Biochemist: The target is hemolysin-coregulated protein: MFKKTTQPHKEENTMSVYMEYEGIEGNVTMEGYEGQIELQNFSWNVGRGISMITGRTSNREASSPNVGEVCVSKIMDKSTPLLVQESVIGTKGKKVIIHLTRTGGDAEEEYMTYTLHDCLISSYSVSSGENTDTSETLSLSFTGIETAYSESGKDNVKGGQGRFGYSVEKGKKM

The starting minibinder is: DDERILQNSVATLQQVRRALRALRRKGRKSESDEDLMDFLRKSVPMLRRFLRKMGAEFPPDDQ

In silico complex, binder last:
């Protein structure tokens, strides 16, 4: 069988991840997230870039750590044609908001948001299995990232205070 | 897919910790290095809280 995650008290609630991509509509019908794009996977990364300096010189330089691109995956839906178009010819950055939610009590609770500023799709790939829907994977490049965490629901005016960001373009906090 | 997202978040937490160690060991730090360190430092408790609330296991931190 396929159980590898061992958790002493696994909750019955499930996590849902929705992406709000400026100007592009998806299939989500959940109240509060209508028209957004449902994601199956989400990650963001921190690492070091190793740059190649010129063609012949084999001199490589490792940069200081930086925030890498956000990677997401989704099942093909009505957002796909515009996302493909954006990935090929998009030159103006868009605002992208990713909402991490779960069912808690009688409504979905938003745990975290990630807001990507001036976002471009740097790569787009498609894969399809014999007995699965078509899956799409996108890498999202951005010049700024903000993250927020709240105790219950979206930005809770009372106590929803964990908002901070970083400008990747300028290398400073936002 | 909850399991993948949680695994990604554990990996990201480890990447953040490695980046913080590297930045701390850097002899001369620019203003942008300090700003990145501030962002990464704030990300650690947020990621840990998220992982704990979702019931994921992660290595004991070496804060």
């Amino acid at each position: 069988m396929f159980k590898k995650t061992t958790q002493p008290h696994k909750e019955e609630n499930t996590m849902s991840v929705y992406m709000e991509y400026e100007g592009i509509e998806g299939n989500v019908t959940m109240e509060g997230y209508e028209g957004q794009i449902e994601l199956q996977n989400f990650s963001w990364n921190v690492g070091r870039g190793i740059s190649m300096i010129t063609g012949r010189t084999s001199n490589r330089e490792a940069s200081s750590p930086n925030v890498g691109e956000v990677c997401v995956s989704k099942i093909m839906d009505k957002s796909t044609p515009l996302l493909v178009q954006e990935s090929v010819i998009g030159t103006k950055g868009k605002k992208v908001i990713i909402h991490l939610t779960r069912t808690g009590g009688d409504a979905e609770e938003e745990y975290m948001t990630y807001t990507l500023h001036d976002c471009l799709i740097s790569s787009y790939s498609v894969s399809s299995g014999e007995n699965t829907d078509t899956s799409e994977t996108l890498s999202l490049s951005f010049t700024g990232i903000e993250t927020a965490y709240s105790e219950s629901g979206k930005d809770n005016v009372k106590g929803g205070q964990g908002r901070f960001g970083y400008s990747v373009e300028k290398g400073k906090k936002m | 897919d909850d399991e993948r997202i949680l695994q990604n978040s554990v990996a990201t937490l480890q990447q953040v910790r490695r980046a913080l160690r590297a930045l701390r060991r850097k002899g001369r730090k620019s203003e942008s290095d300090e700003d990145l360190m501030d962002f990464l430092r704030k990300s650690v408790p947020m990621l840990r809280r998220f992982l704990r609330k979702m019931g994921a296991e992660f290595p004991p931190d070496d804060q």

Structural biologist: Every structure and outcome here is computed rather than measured.

Biochemist: What do the binder substitutions S9H and M46D do?

Structural biologist: S9, in helix 1, has no steady contact; M46, in helix 2, lies against target M112, T147, A148, Y149 and F164. The pair is predicted to be advantageous and is kept. The binder shifts: H9 meets target F42 and hydrogen-bonds to Y114, while D46 retains only target Y149. Histidine may supply a new anchor, though neither substitution is isolated.

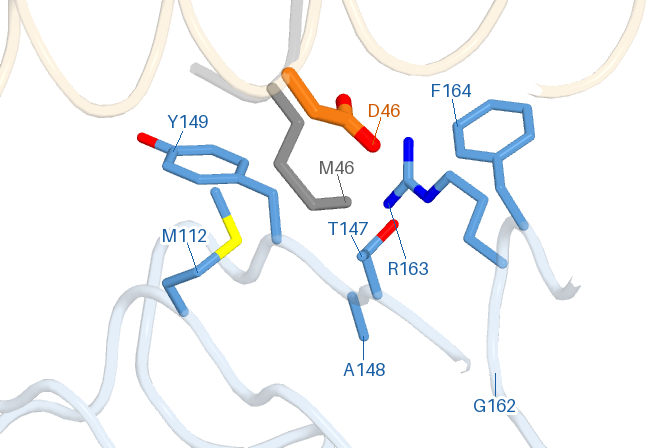
M46D, old side chain gray and new orange, with target residues including M112, Y149 and F164 in blue. The close-ups each come from a single predicted structure, whose polar contacts are dashed; only those that persist from model to model count as bonds in the text.

Biochemist: And V16E with F50Y?

Structural biologist: V16 touches target V46, and F50 sits among target L100, Y111, M112 and Y149. This variant is much less likely to bind, by the model. It has no reliable placement, perhaps because both greasy sites resist polar groups.

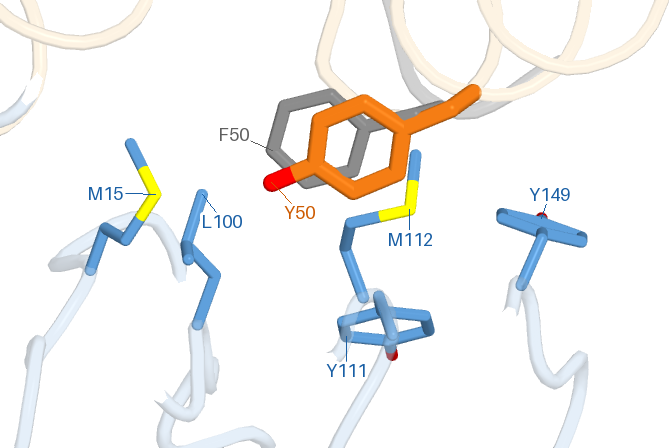
F50Y, overlaid on the earlier pose, near target L100, Y111, M112 and Y149.

Biochemist: Q15D and K53W?

Structural biologist: Q15 hydrogen-bonds to the target's V46 backbone; K53 adjoins target R102 and Y111. The prediction is severe damage. W53 adds contact with target Y149, but D15 loses the hydrogen bond, possibly being too short.

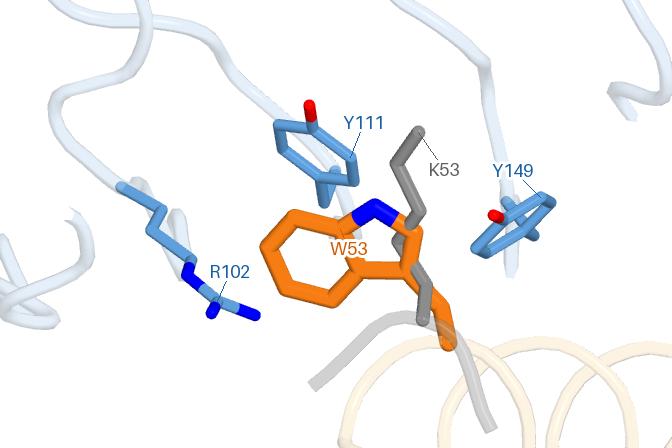
K53W beside target R102, Y111 and Y149.

Biochemist: What about N8A and V16T?

Structural biologist: N8 hydrogen-bonds to target N41 and the F42 backbone; V16 meets target V46. Binding becomes far less likely, by the model. Alanine loses both bonds and threonine only grazes V46, probably loosening helix 1.

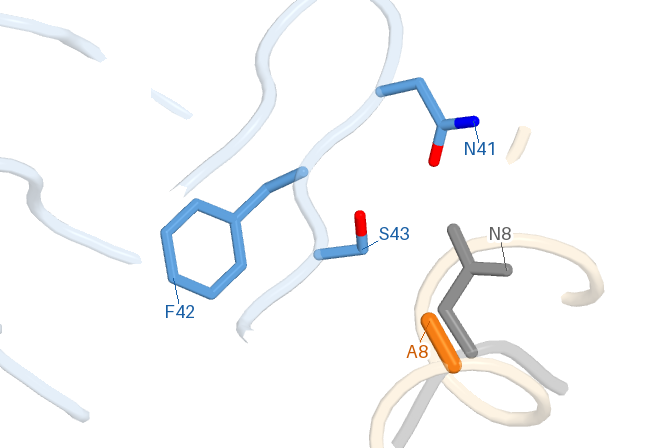
N8A beside target N41, F42 and S43.

Biochemist: D38G with R49L?

Structural biologist: D38 forms a salt bridge with target K173, and R49 rests on target Y149. These substitutions are predicted to be very damaging. Leucine keeps its neighbor, but glycine loses the bridge and may destabilize helix 2.

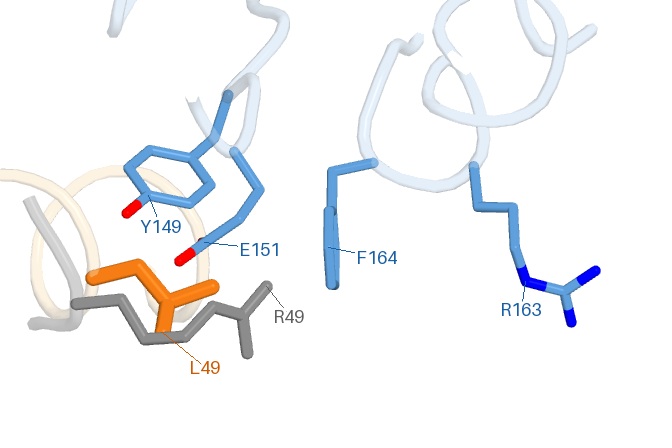
R49L near target Y149 and E151.

Biochemist: R4K and H9R?

Structural biologist: R4 touches target N41, while H9 engages target F42 and Y114. By the model, this variant is far less likely to bind. No dependable pose emerges; long, charged arginine may fit poorly where the histidine ring sits.

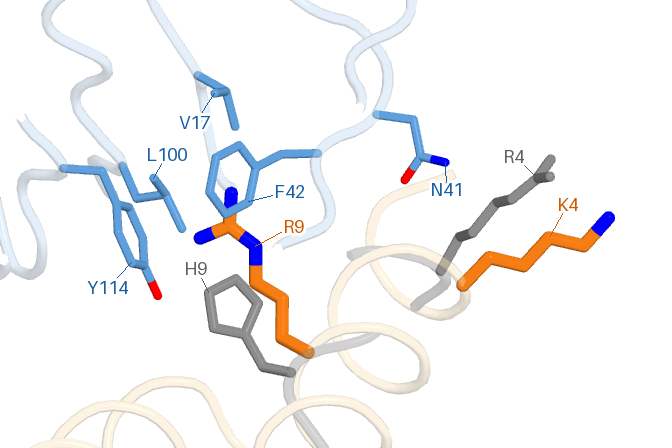
H9R and R4K, overlaid on the earlier pose, near target N41, F42 and Y114.

Biochemist: How do D2L, K42L and M54I fare?

Structural biologist: D2 hydrogen-bonds to the target's M15 backbone, K42 touches target F164, and M54 meets target M15, R102 and Y111. Together they are predicted to be highly damaging. The binder's position is uncertain, so contacts cannot identify the cause.

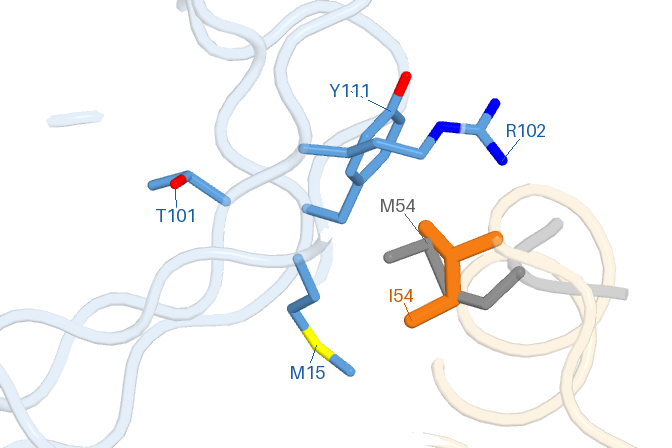
M54I, overlaid on the earlier pose, near target M15, R102 and Y111.

Biochemist: H9I with K42M?

Structural biologist: H9 bonds to target Y114, and K42 lies against target F164. Modelled binding is much less likely, with no settled arrangement. Isoleucine cannot make histidine's hydrogen bond, which may contribute.

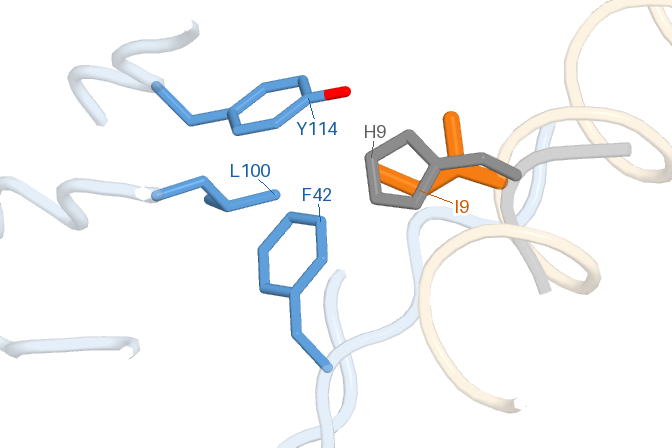
H9I, overlaid on the earlier pose, near target F42, L100 and Y114.

Biochemist: R4S, Q15M and A19M?

Structural biologist: Along helix 1, R4 meets target N41, Q15 bonds to target V46, and A19 grazes target I50. Heavy damage is predicted. The complex is poorly defined; losing glutamine's amide or crowding position 19 could be responsible.

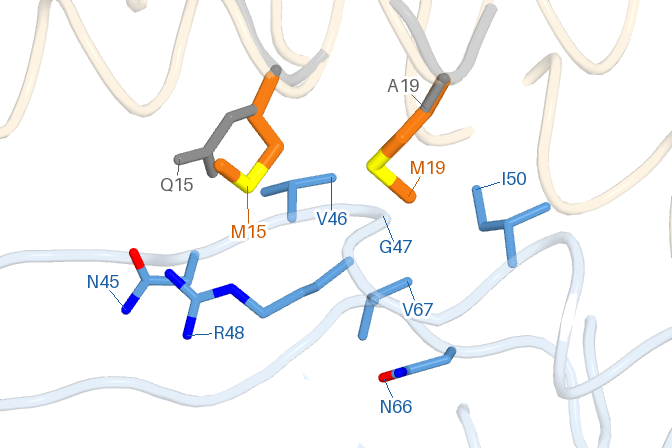
A19M and Q15M, overlaid on the earlier pose, near target N45, V46 and I50.

Biochemist: And D1P with Q15E?

Structural biologist: D1 makes a backbone hydrogen bond with target Q40, and Q15 bonds to the target's V46 backbone. The variant is much less likely to bind, by the model. Both bonds disappear. Glutamate matches glutamine's length but lacks its hydrogen-bond donor, suggesting that the amide matters beyond reach alone.

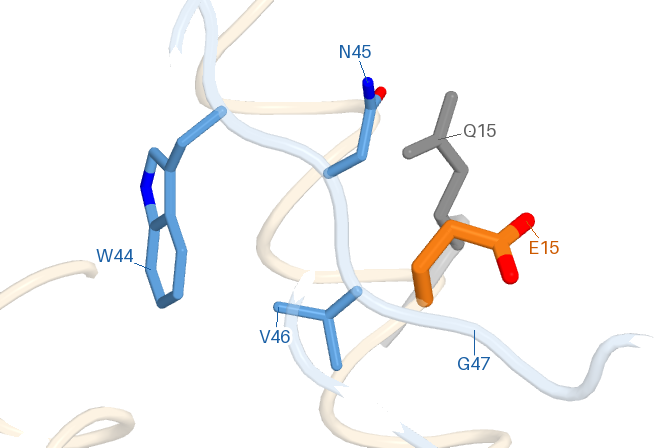
Q15E beside target N45 and V46.

Biochemist: D2A and R41E?

Structural biologist: D2 contacts target T14 and M15; R41, in helix 2, has no steady partner. This variant is more likely to bind, by the model, and becomes the best design so far. A2 still touches M15, and E41 remains free. Binder Q15 and K26 regain hydrogen bonds to target N45 and S64, while V16 leaves target V46, so the benefit may be indirect.

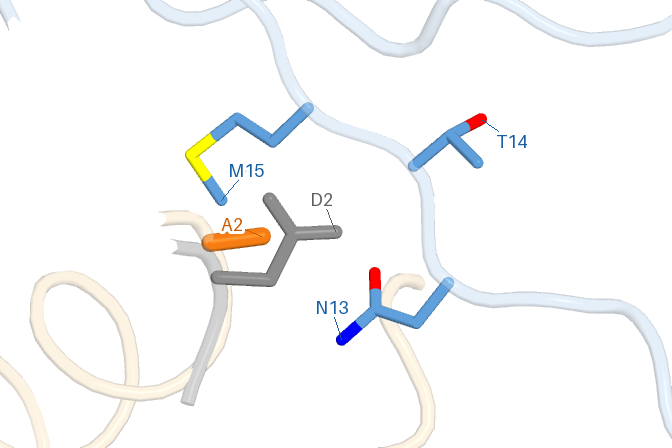
D2A beside target N13, T14 and M15.

Biochemist: What about K42Y, R49K and M54W?

Structural biologist: K42 touches target F164, R49 target Y149 and Q161, and M54 target M15 and Y111. The combination is predicted to be very damaging. Y42 adds target R163, K49 loses Q161, and W54 trades Y111 for target N13, T14 and R102. Tryptophan may be too bulky for methionine's place.

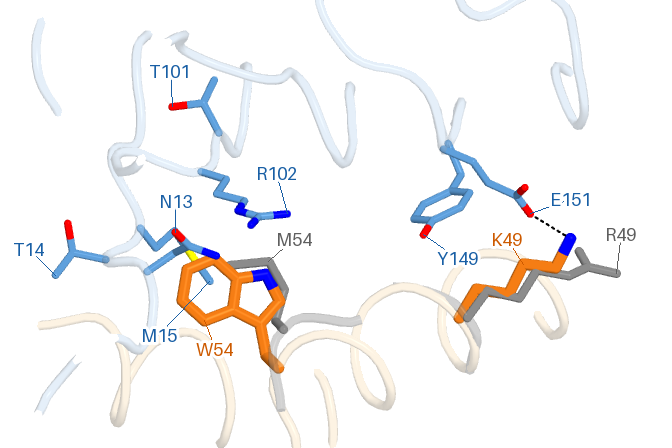
M54W and R49K near target M15, R102 and Y149.

Biochemist: K42Y with D46Y?

Structural biologist: K42 rests on target F164, and D46 on target Y149 and Q161. Binding is less likely, by the model. Y42 keeps F164, while Y46 spreads across target M112, T147, A148 and Y149 and bonds to the G162 backbone. These added contacts don't explain the decline.

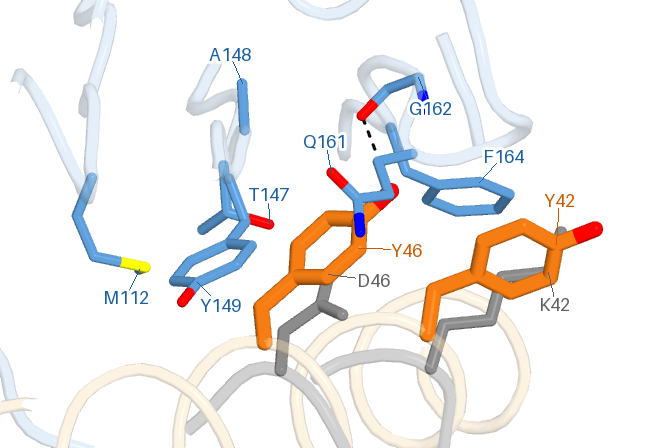
D46Y and K42Y near target M112, Y149, G162 and F164.

Biochemist: K29P, S32N and F58V?

Structural biologist: Loop residues K29 and F58 lack steady contacts; S32, in helix 2, touches target G171. The trio is predicted to be advantageous and carries forward. N32 adds a hydrogen bond to target Y166, and binder D46 and R49 gain bonds to the target backbone at Q161 and G159. Asparagine's reach may help, although P29 and V58, still without partners, could act through the fold.

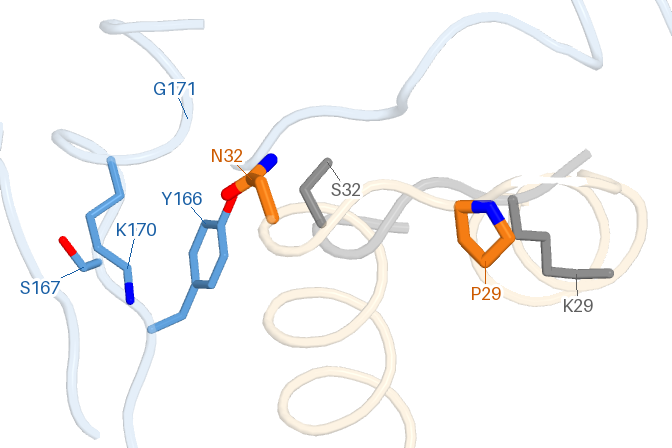
S32N and K29P with target Y166 and G171.

Biochemist: N32L and M54E?

Structural biologist: N32 bonds to target Y166; M54 lies against target M15 and R102. The model makes binding far less likely and finds no convincing pose. Leucine cannot keep that bond, and glutamate may suit the methionine contact poorly.

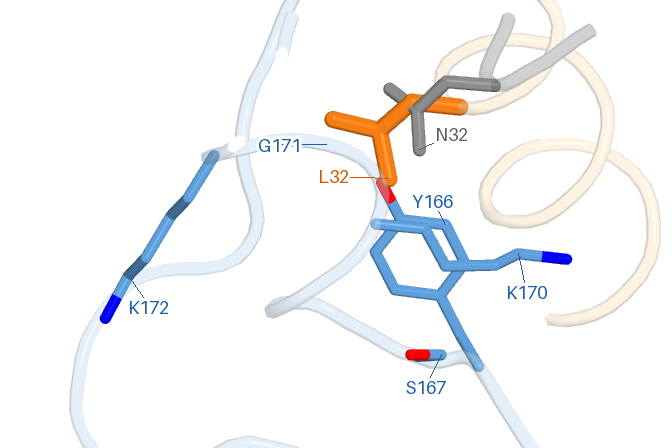
N32L, overlaid on the earlier pose, near target Y166 and G171.

Biochemist: H9S, A22S and F39W?

Structural biologist: H9 engages target F42 and Y114, A22 brushes target P65, and F39 nestles among target W44, I145, T147, F164, G165 and Y166. Severe damage is predicted, and placement becomes unreliable. Tryptophan may overfill that pocket, compounding the loss of histidine.

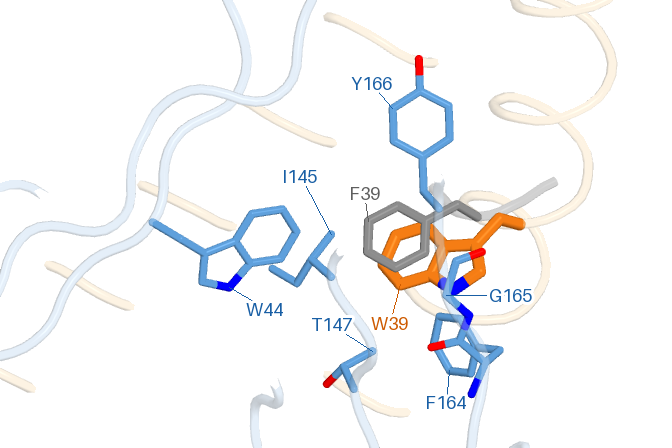
F39W, overlaid on the earlier pose, among target W44, I145, F164 and Y166.

Biochemist: R18W with G55S?

Structural biologist: Neither R18, in helix 1, nor loop residue G55 steadily touches the target. The variant is much less likely to bind, by the model. The replacements also lack partners, but the binder shifts and loses hydrogen bonds to target S64 and Q161, suggesting an indirect effect on its shape.

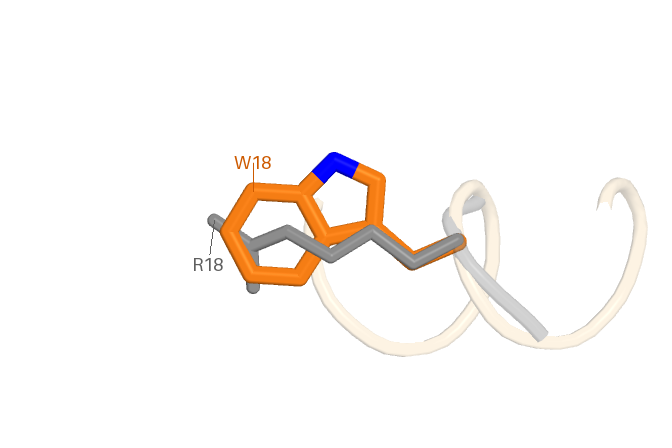
R18W, with the old binder overlaid on the new pose and no target residue close enough to draw.

Biochemist: Which design is best overall?

Structural biologist: The one carrying D2A, S9H, K29P, S32N, R41E, M46D and F58V. Its interface is confidently predicted, and it is far more likely to bind than the start, by the model: DAERILQNHVATLQQVRRALRALRRKGRPSENDEDLMDFLEKSVPDLRRFLRKMGAEVPPDDQ

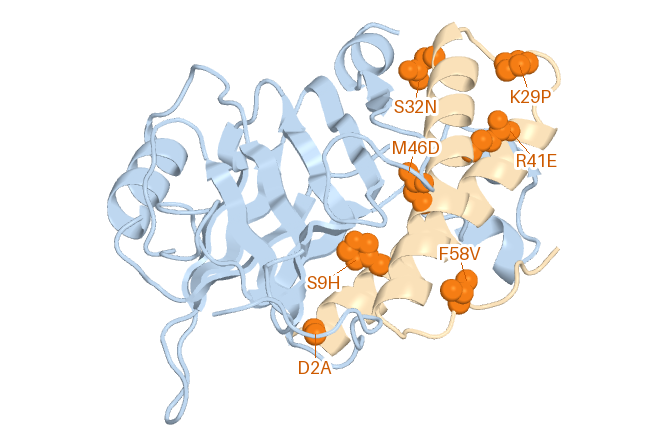
The final complex, target pale blue and binder pale orange, with changed side chains as orange spheres.

Biochemist: What does this target want from a binder?

Structural biologist: The predictions favor a helix 1 that hydrogen-bonds along target N41 to V46, using amides at binder positions 8 and 15 and threonine at 12, with histidine at 9 reaching target Y114. On helix 2, they favor phenylalanines at 39 and 50, filling hydrophobic patches around target W44 and M112. Polar binder residues N32, D46 and R49 add hydrogen bonds alongside.

Because the substitutions come in groups, individual warnings are tentative. The predictions disfavor acids at binder position 15, removing hydrogen-bonding groups at 8, 9 or 32, polar replacements at 16, glycine at 38, and larger aromatics at 39, 46, 50 or 54.